Designing a minibinder for a DUF6516 family protein

The target is a DUF6516 family protein from the bacterium Rummeliibacillus; DUF stands for "domain of unknown function", and the sequence below may be only one domain of the protein. The binder is a 64-residue minibinder.

The site has three parts. A helix offers Ile9, Gln13, Phe16 and Glu17, a mix of greasy, polar and acidic side chains. A loop with Arg25, Pro28, Leu29 and Met30 leads into a strand, Val31 to Lys36, that is rich in lysine. The binder lays its own strand, residues 22 to 28, along this region, with a helix beside it.

Each round tests a pair of mutations on the best design so far, the baseline. All structures and binding effects here are calculated; nothing has been measured at the bench.

Target sequence: MNVVQQQRISEIQRLFEENLDVFDRKNPLMVKIKAKGISKVVATLPLINHPKYSATILNISETLDDDGEITSYHYGWELSQEVEKLSKQRRHITAYGNEDHSGPPMFEKDQYHHHHIPYDPAKRQHTNVKNLETVIEILKKYIVEGKIYNQSHLF
Starting binder sequence: STEHRITLGGFLAIIREGDNGIFVYFLIEDDDDDDEEDEEEEEIERELLRRALAIMERLRRRRQ

Here is the predicted structure of the unmutated complex.
């Protein structure tokens, strides 16, 4: 495990510990953190039950450069594995990530997006949401206030 | 914050003492393990959790 991965894992742990109004601490086995290769960190953090979706999770995937800067990320709000088995449909509620969808790299202008699940995973909207902390603040509105995801919610 | 690390059967648990209490995390360093959870792996994880909770209890008593 690389030093930049260790530092990022510690930061993810801190974010979990500081946001217990969003994250569910009851079962430590539901908190999964993985270091992949020398540059990637993935995590699954359980959320407090939502009034409509029940148990959900935040899936985190981040790729780091040698300086510890995040070069690629995906933050998915998803049904828990248990709830997904019961529904047998549409696991993803929404997600935020950066992917290169433009043509030649020199013309890339907007690499940030989110996509709507369960509507159409091929449809994506531009977003200013660029980091994990902002995603957690958005999830607080849904988890704490009990809001239902709506594709017209602009963040 | 301070942390303690314990390992059992290739699994790692981190017991982390922070401002909002003491937390346990399971850390995995290999990426191909997700589809091979069996009874032996589940037993190892439960035993690792039991050991981590014992450390947590000792740390809580020290803070009082």
């Amino acid at each position: 495990m690389n030093v930049v991965q260790q530092q990022r894992i510690s930061e993810i742990q801190r974010l979990f510990e500081e946001n217990l109004d969003v994250f569910d601490r009851k079962n430590p086995l539901m908190v999964k953190i993985k270091a992949k290769g020398i540059s990637k960190v993935v995590a699954t953090l359980p959320l407090i039950n939502h009034p409509k979706y029940s148990a959900t999770i935040l899936n985190i995937s981040e790729t780091l450069d040698d300086d510890g800067e995040i070069t690629s990320y995906h933050y998915g709000w998803e049904l828990s594995q248990e709830v997904e088995k019961l529904s047998k449909q549409r696991r993803h509620i929404t997600a935020y990530g950066n992917e290169d969808h433009s043509g030649p790299p020199m013309f890339e202008k907007d690499q940030y997006h989110h996509h709507h699940i369960p509507y159409d995973p091929a449809k994506r909207q531009h977003t200013n949401v660029k980091n994990l902390e902002t995603v957690i603040e958005i999830l607080k509105k849904y988890i704490v206030e009990g809001k239902i995801y709506n594709q017209s919610h602009l963040f | 914050s301070t942390e303690h690390r314990i390992t059992l059967g290739g699994f790692l648990a981190i017991i982390r003492e922070g401002d909002n209490g003491i937390f346990v995390y399971f850390l995995i360093e290999d990426d191909d393990d997700d589809d091979e959870e069996d009874e032996e792996e589940e037993e190892i994880e439960r035993e690792l959790l039991r050991r981590a909770l014992a450390i947590m209890e000792r740390l809580r008593r020290r803070r009082q």

Problem: The first round changes arginine 16 to tryptophan and glutamate 37 to asparagine. In the starting design, the binder's Arg16 rests on target Gln13 and Glu17 and forms a salt bridge with Glu17. Its Glu37 only grazes target Lys32. Is binding to the target predicted to be worse or better with this pair?

Solution: Much worse, by prediction. The model finds no reliable placement for the variant, so there are no new contacts to read. Tryptophan has no charge to pair with Glu17, which may be part of the reason. The baseline stays.

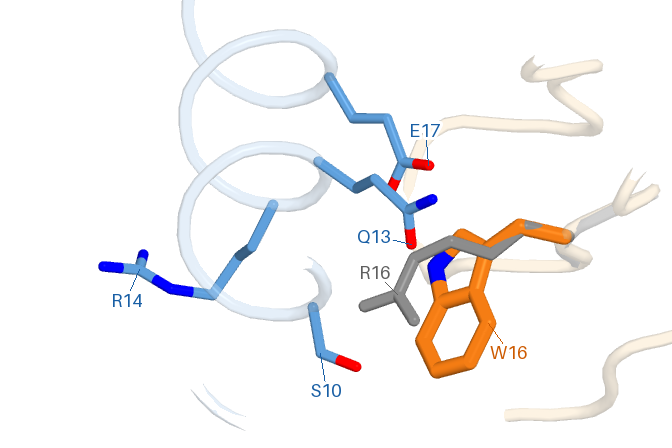
Arginine 16 to tryptophan, with the old side chain in gray, the new one in orange and target residues Ser10, Gln13, Arg14 and Glu17 in blue, laid onto the earlier design's pose. Dashes in these pictures mark polar contacts in a single prediction; the discussion ignores those that don't recur across predictions.

Problem: Next come asparagine 20 to tyrosine and aspartate 31 to asparagine. The binder's Asn20 side chain hydrogen-bonds to the backbone of target Glu17, and its Asp31 lies against target Lys36. Do these mutations make the modelled association less stable?

Solution: Yes, the association is predicted to become far less stable. Again no dependable pose emerges. Tyrosine lacks asparagine's amide group, so the bond to Glu17 may be what is missed, though the two changes can't be separated. The baseline is unchanged.

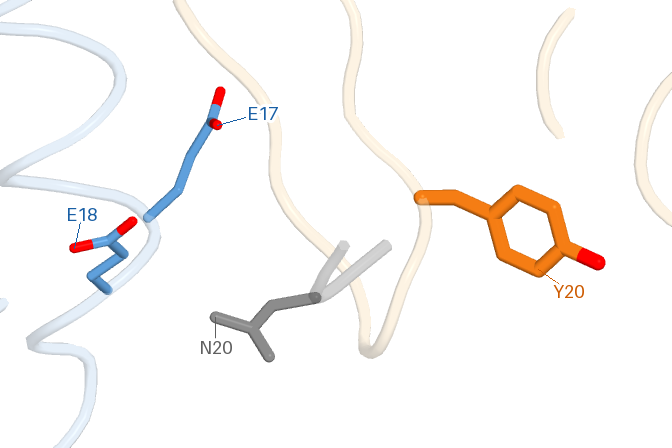
Asparagine 20 to tyrosine near target Glu17 and Glu18, laid onto the earlier design's pose.

Problem: This round pairs phenylalanine 23 to leucine with valine 24 to isoleucine. The binder's Phe23 covers target Phe16, Glu17, Leu20 and Arg25, while Val24 touches Pro28. Would one anticipate the variant to bind the target less well than the baseline?

Solution: Yes, the prediction is for weaker binding. The model can't settle on a pose. Leucine is smaller than phenylalanine and has no ring, so it may cover that patch less fully. Neither mutation is kept.

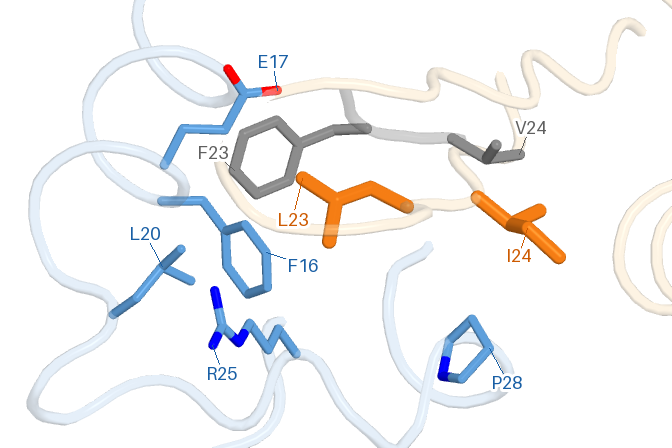
Phenylalanine 23 to leucine and valine 24 to isoleucine, with target Phe16, Glu17, Leu20, Arg25 and Pro28.

Problem: Asparagine 20 returns, now changed to proline, along with phenylalanine 26 to serine. Asn20 still holds the backbone of target Glu17. Phe26 sits on target Pro28 and Leu29, and its backbone pairs with that of Ile33. Does this pair help or harm predicted binding?

Solution: It harms it, severely. No trustworthy interface is left to describe. Serine is small and polar, a poor replacement for a greasy ring beside Pro28 and Leu29, but proline 20 may share the blame. The baseline holds.

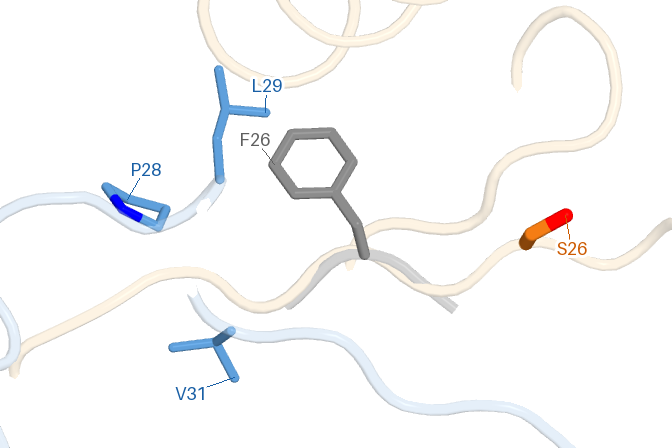
Phenylalanine 26 to serine near target Pro28, Leu29 and Val31, laid onto the earlier design's pose.

Problem: Phenylalanine 26 now becomes leucine, and leucine 27 becomes isoleucine. Phe26 has the contacts just described; Leu27 rests on target Met1 and Ile33. Compared with the baseline, has predicted binding improved?

Solution: Yes, it is predicted to improve. Leu26 now lies on target Lys32 and keeps its backbone pairing with Ile33, while Ile27 reaches Ile9 as well as Ile33. Nearby, the binder's Glu29 gains a side-chain hydrogen bond to the backbone of target Met1. The greasy contact between Ile27 and Ile9 may contribute. Both mutations join the baseline.

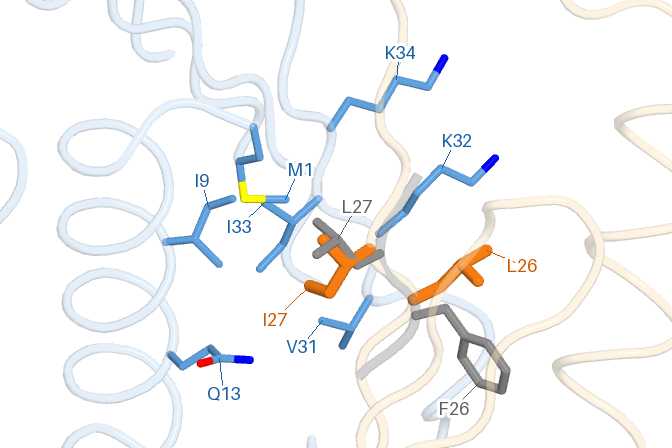
Phenylalanine 26 to leucine and leucine 27 to isoleucine, with target Met1, Ile9, Gln13, Val31, Lys32, Ile33 and Lys34.

Problem: Here valine 24 becomes alanine and glutamate 41 becomes aspartate. Val24 only brushes target Pro28 and Val31, and Glu41 has no lasting contact with the target. Is predicted binding worse or better?

Solution: Better, by a large margin. Ala24 settles on target Met30, and its backbone now pairs with that of Val31. Asp41 still touches nothing. The smaller side chain may let the two strands come together here. Both changes carry forward.

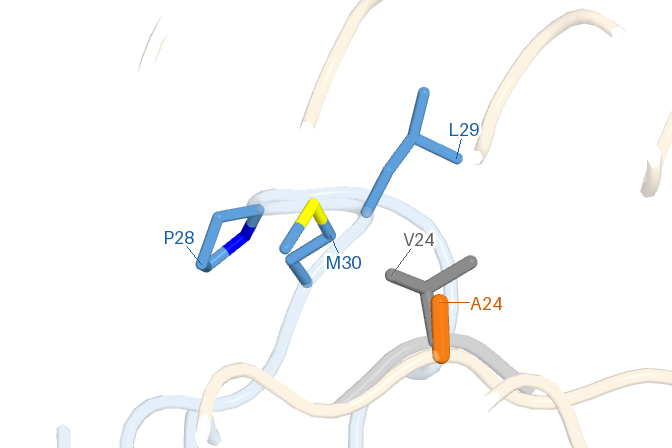
Valine 24 to alanine, with target Pro28, Leu29 and Met30.

Problem: Position 24 is tested again, alanine to isoleucine, together with glutamate 37 to aspartate. Ala24 has the Met30 contact and the Val31 pairing, and Glu37 now forms a salt bridge with target Lys32. Does the pair make the modelled association less stable?

Solution: Yes, far less stable, according to the prediction. Ile24 only skims Pro28 and Val31, without the backbone pairing, and Asp37 loses Lys32. Isoleucine's extra bulk may be what disturbs the strand, though the lost salt bridge could matter too. The baseline remains.

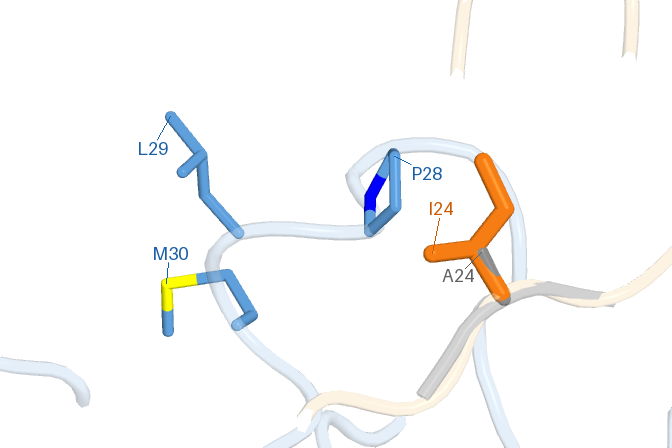
Alanine 24 to isoleucine, with target Pro28, Leu29 and Met30.

Problem: Tyrosine 25 to arginine is paired with glutamate 45 to isoleucine. The binder's Tyr25 packs against target Gln13, Phe16, Glu17, Val31 and Ile33, and its side chain hydrogen-bonds to Glu17 and to the backbone of Gln13. Glu45 forms a salt bridge with target Lys32. Would one anticipate this variant to bind less well than the baseline?

Solution: Yes, binding is predicted to be much weaker, with no pose to rely on. Arginine brings neither tyrosine's ring nor its hydroxyl, which may explain part of the loss. The pair is dropped.

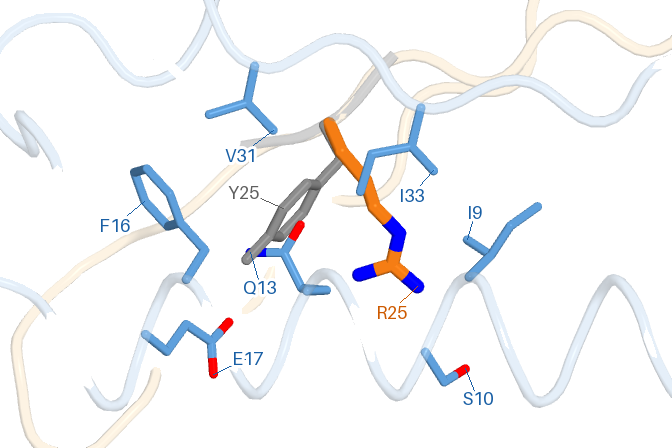
Tyrosine 25 to arginine, with target Ile9, Ser10, Gln13, Phe16, Glu17, Val31 and Ile33.

Problem: Tyrosine 25 is now changed to glutamine, and leucine 49 to phenylalanine. Tyr25 keeps the contacts listed above, and the binder's Leu49 rests on target Met30. Does this help or harm predicted binding?

Solution: It harms it badly. The interface can't be modelled with any confidence. Glutamine can form hydrogen bonds but has no ring to pack against the target, a plausible weakness. The baseline is kept.

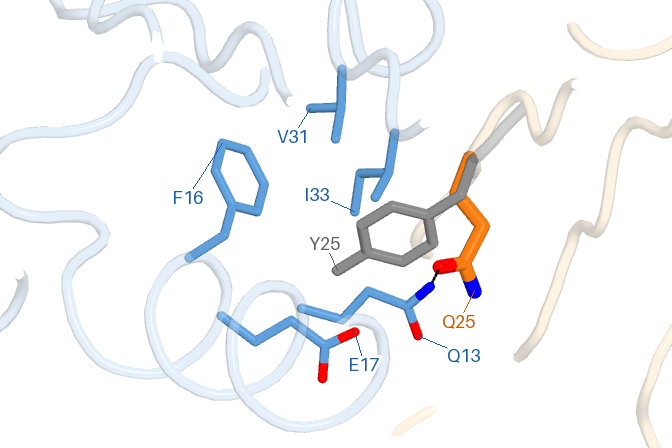
Tyrosine 25 to glutamine, with target Gln13, Phe16, Glu17, Val31 and Ile33.

Problem: Attention moves to leucine 12, changed to threonine, and alanine 13, changed to valine. Leu12 has no steady contact with the target, and Ala13 just grazes Met30. Does predicted binding improve on the baseline?

Solution: No, it is predicted to decline. Thr12 still touches nothing, and Val13 gains target Leu29, but the binder's Ile27 loses both Met1 and Ile9. That loss may outweigh the gain. Neither change is retained.

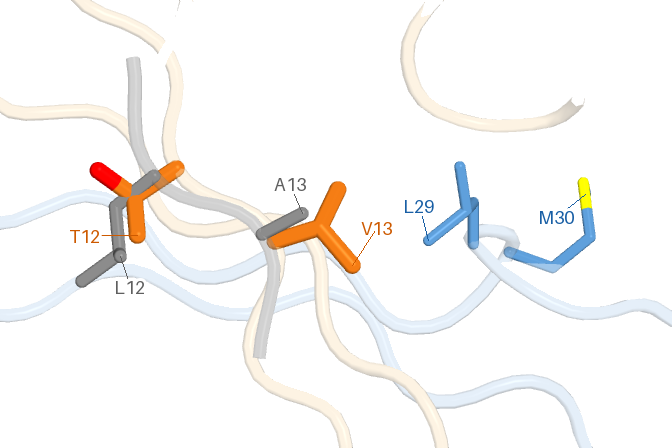
Alanine 13 to valine and leucine 12 to threonine, with target Leu29 and Met30.

Problem: Tyrosine 25 to isoleucine comes with aspartate 33 to tryptophan. Tyr25 spans the target's helix and strand as before, while Asp33 lies loosely near target Lys36 and Lys40. Is predicted binding worse or better?

Solution: Worse, and by a lot. No reliable pose results. Isoleucine is greasy but has no hydroxyl for Glu17 or Gln13, which may count against it. The baseline stands.

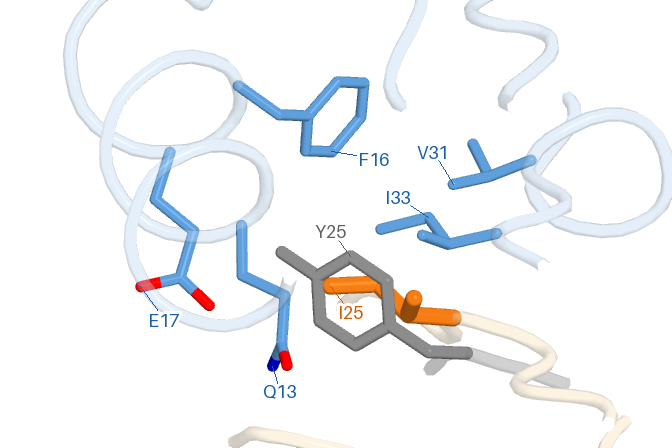
Tyrosine 25 to isoleucine, with target Gln13, Phe16, Glu17, Val31 and Ile33.

Problem: Tyrosine 25 to phenylalanine removes just the hydroxyl. Isoleucine 28 to valine accompanies it; Ile28 packs on target Lys32 and Lys34 and pairs by backbone with Ile33 and Ala35. Is the modelled association less stable?

Solution: Yes, it is predicted to be much less stable. Phe25 still packs on Gln13, Phe16, Glu17 and Val31, but both side-chain hydrogen bonds are gone. Val28 keeps its backbone pairing and Lys34 but loses Lys32, and Ala24 loses its pairing with Val31. The missing hydroxyl is a likely contributor, not a proven one. The baseline is unaltered.

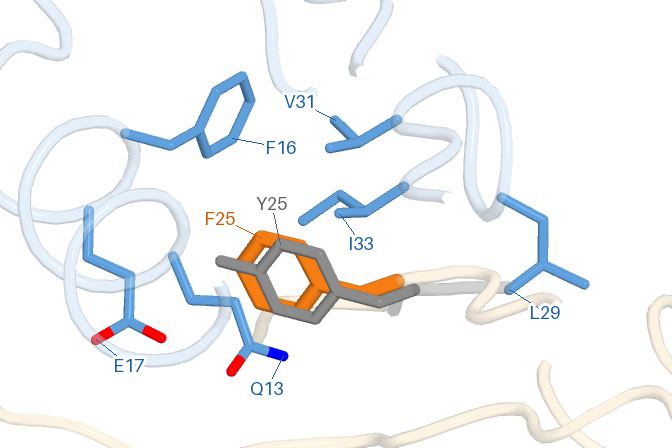
Tyrosine 25 to phenylalanine, with target Gln13, Phe16, Glu17, Leu29, Val31 and Ile33.

Problem: Glycine 18 becomes threonine and aspartate 30 becomes tyrosine. Gly18 has no steady contact; Asp30 pairs by backbone with target Ala35 and Gly37. Would one anticipate the new version to bind less well than the baseline?

Solution: No, the prediction is for better binding. Tyr30 keeps the backbone pairing and adds packing on target Lys34 and Lys36, while Thr18 barely reaches Glu17. The binder's Asp35 gives up a salt bridge with Lys36. A tyrosine ring can lie well against lysine side chains, which may account for the gain. Both mutations enter the baseline.

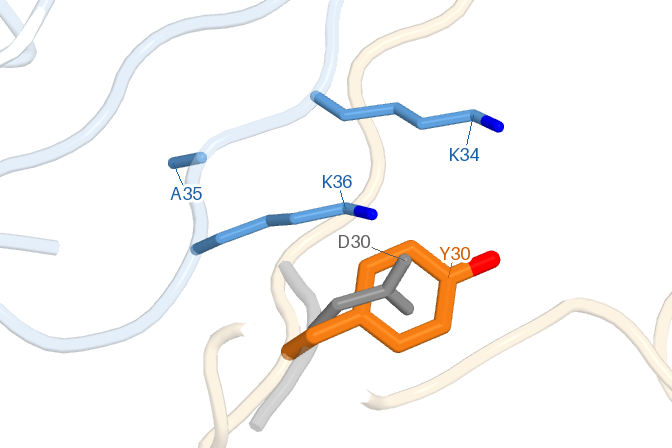
Aspartate 30 to tyrosine, with target Lys34, Ala35 and Lys36.

Problem: Tyrosine 25 to proline is combined with tyrosine 30 to leucine. Tyr25 has its full set of contacts, and Tyr30 has the lysine packing and backbone pairing just gained. Does the pair help or harm predicted binding?

Solution: It harms it greatly, and no credible pose remains. Proline has neither the ring nor the hydroxyl of tyrosine, a probable factor, though leucine 30 can't be cleared. The baseline is retained.

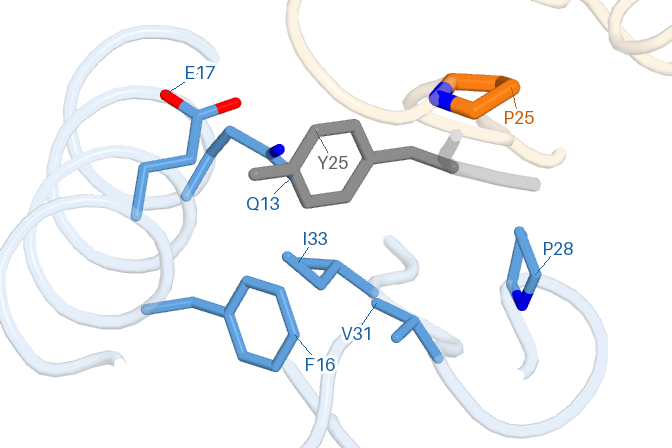
Tyrosine 25 to proline, with target Gln13, Phe16, Glu17, Pro28, Val31 and Ile33.

Problem: Leucine 26 to tryptophan joins glutamate 36 to proline. Leu26 packs on target Met30 and Lys32 and pairs by backbone with Val31 and Ile33. Glu36 lightly touches target Lys36. Is predicted binding improved over the baseline?

Solution: No, it is predicted to decline. Trp26 keeps every contact Leu26 had, but Pro36 touches nothing and neighboring Glu37 loses its salt bridge with Lys32. That lost charge pairing may matter more than the larger ring. Neither mutation is adopted.

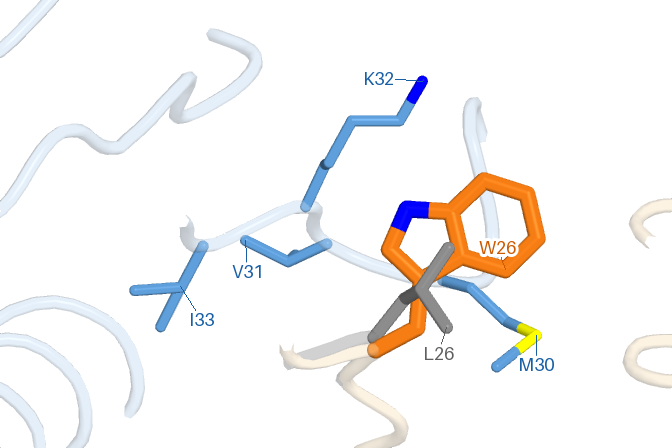
Leucine 26 to tryptophan, with target Met30, Val31, Lys32 and Ile33.

Problem: Aspartate 31 becomes glycine and leucine 53 becomes glutamate. Asp31 grazes target Gly37, and Leu53, on the binder's helix, packs on target Leu29. Is predicted binding worse or better?

Solution: Neither; it is about the same. Gly31 brushes Lys36 and Gly37, and Glu53 still lies against Leu29, although Ile27 loses Ile9. The largely preserved contacts fit a flat result. With no gain, the baseline stays as it is.

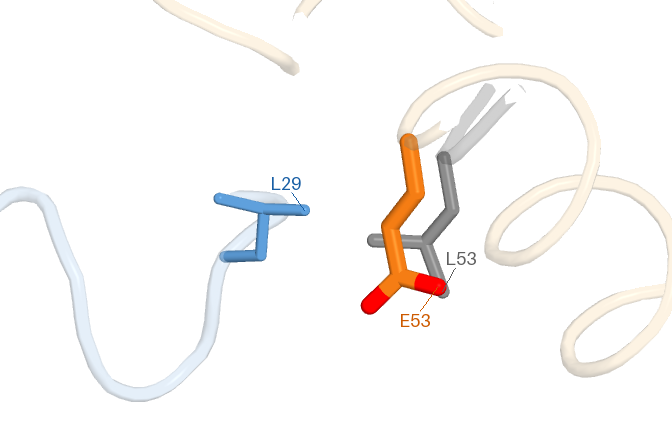
Leucine 53 to glutamate, with target Leu29.

Problem: Arginine 16 to glutamate is tested with alanine 52 to glutamate. Arg16 packs on target Glu17 and forms a salt bridge with it, and Ala52 packs on target Met30. Do these mutations make the modelled association less stable?

Solution: Yes, far less stable, by prediction, with no usable pose. Glutamate 16 would set a negative charge near the negative Glu17, so repulsion is a reasonable suspect. Glutamate 52 may add to the harm. The baseline keeps its place.

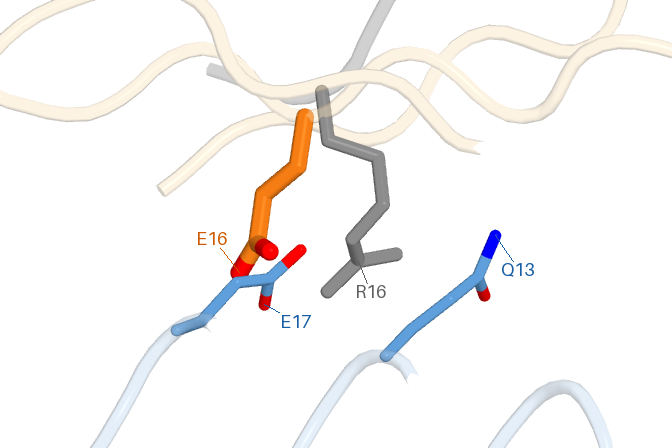
Arginine 16 to glutamate near target Gln13 and Glu17, laid onto the earlier design's pose.

The best design therefore carries phenylalanine 26 to leucine, leucine 27 to isoleucine, valine 24 to alanine, glutamate 41 to aspartate, glycine 18 to threonine and aspartate 30 to tyrosine. It is predicted to bind far better than the start, through an interface the model places with confidence.

Final binder sequence: STEHRITLGGFLAIIRETDNGIFAYLIIEYDDDDDEEDEEDEEIERELLRRALAIMERLRRRRQ

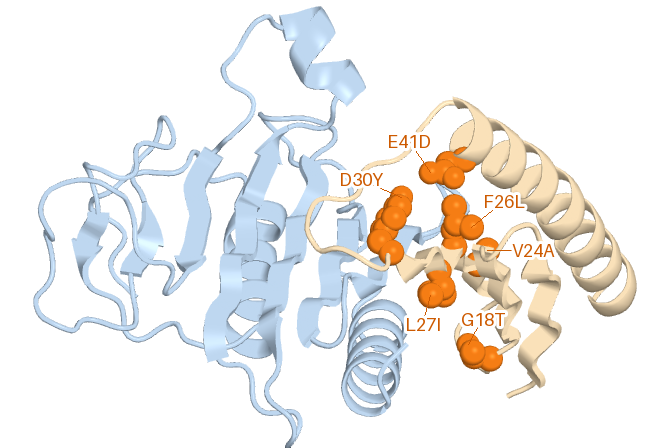
The whole final complex, with the target in pale blue, the binder in pale orange and the side chains that differ from the start as orange spheres.

What does this target want from a binder? Against its helix, the predictions favor tyrosine at binder position 25, where ring and hydroxyl seem to work together: arginine, glutamine, isoleucine, phenylalanine and proline all fare far worse, though always alongside a second change. They also favor a positive arginine at 16 to meet Glu17, and asparagine at 20 to hold that residue's backbone. Phenylalanine at 23 looks worth keeping, on thinner evidence.

Along the target's strand, they favor a small alanine at 24, leucine at 26, isoleucine at 27 and tyrosine at 30 over the lysines. Glutamates at 37 and 45 suit Lys32.

What to avoid, on these predictions, is bulk at 24, a negative charge at 16 and the loss of the salt bridges to Lys32. Position 53 seems more forgiving. Because the mutations come in pairs, each of these lessons is a strong hint at most, and a single-mutation test would be the way to firm it up.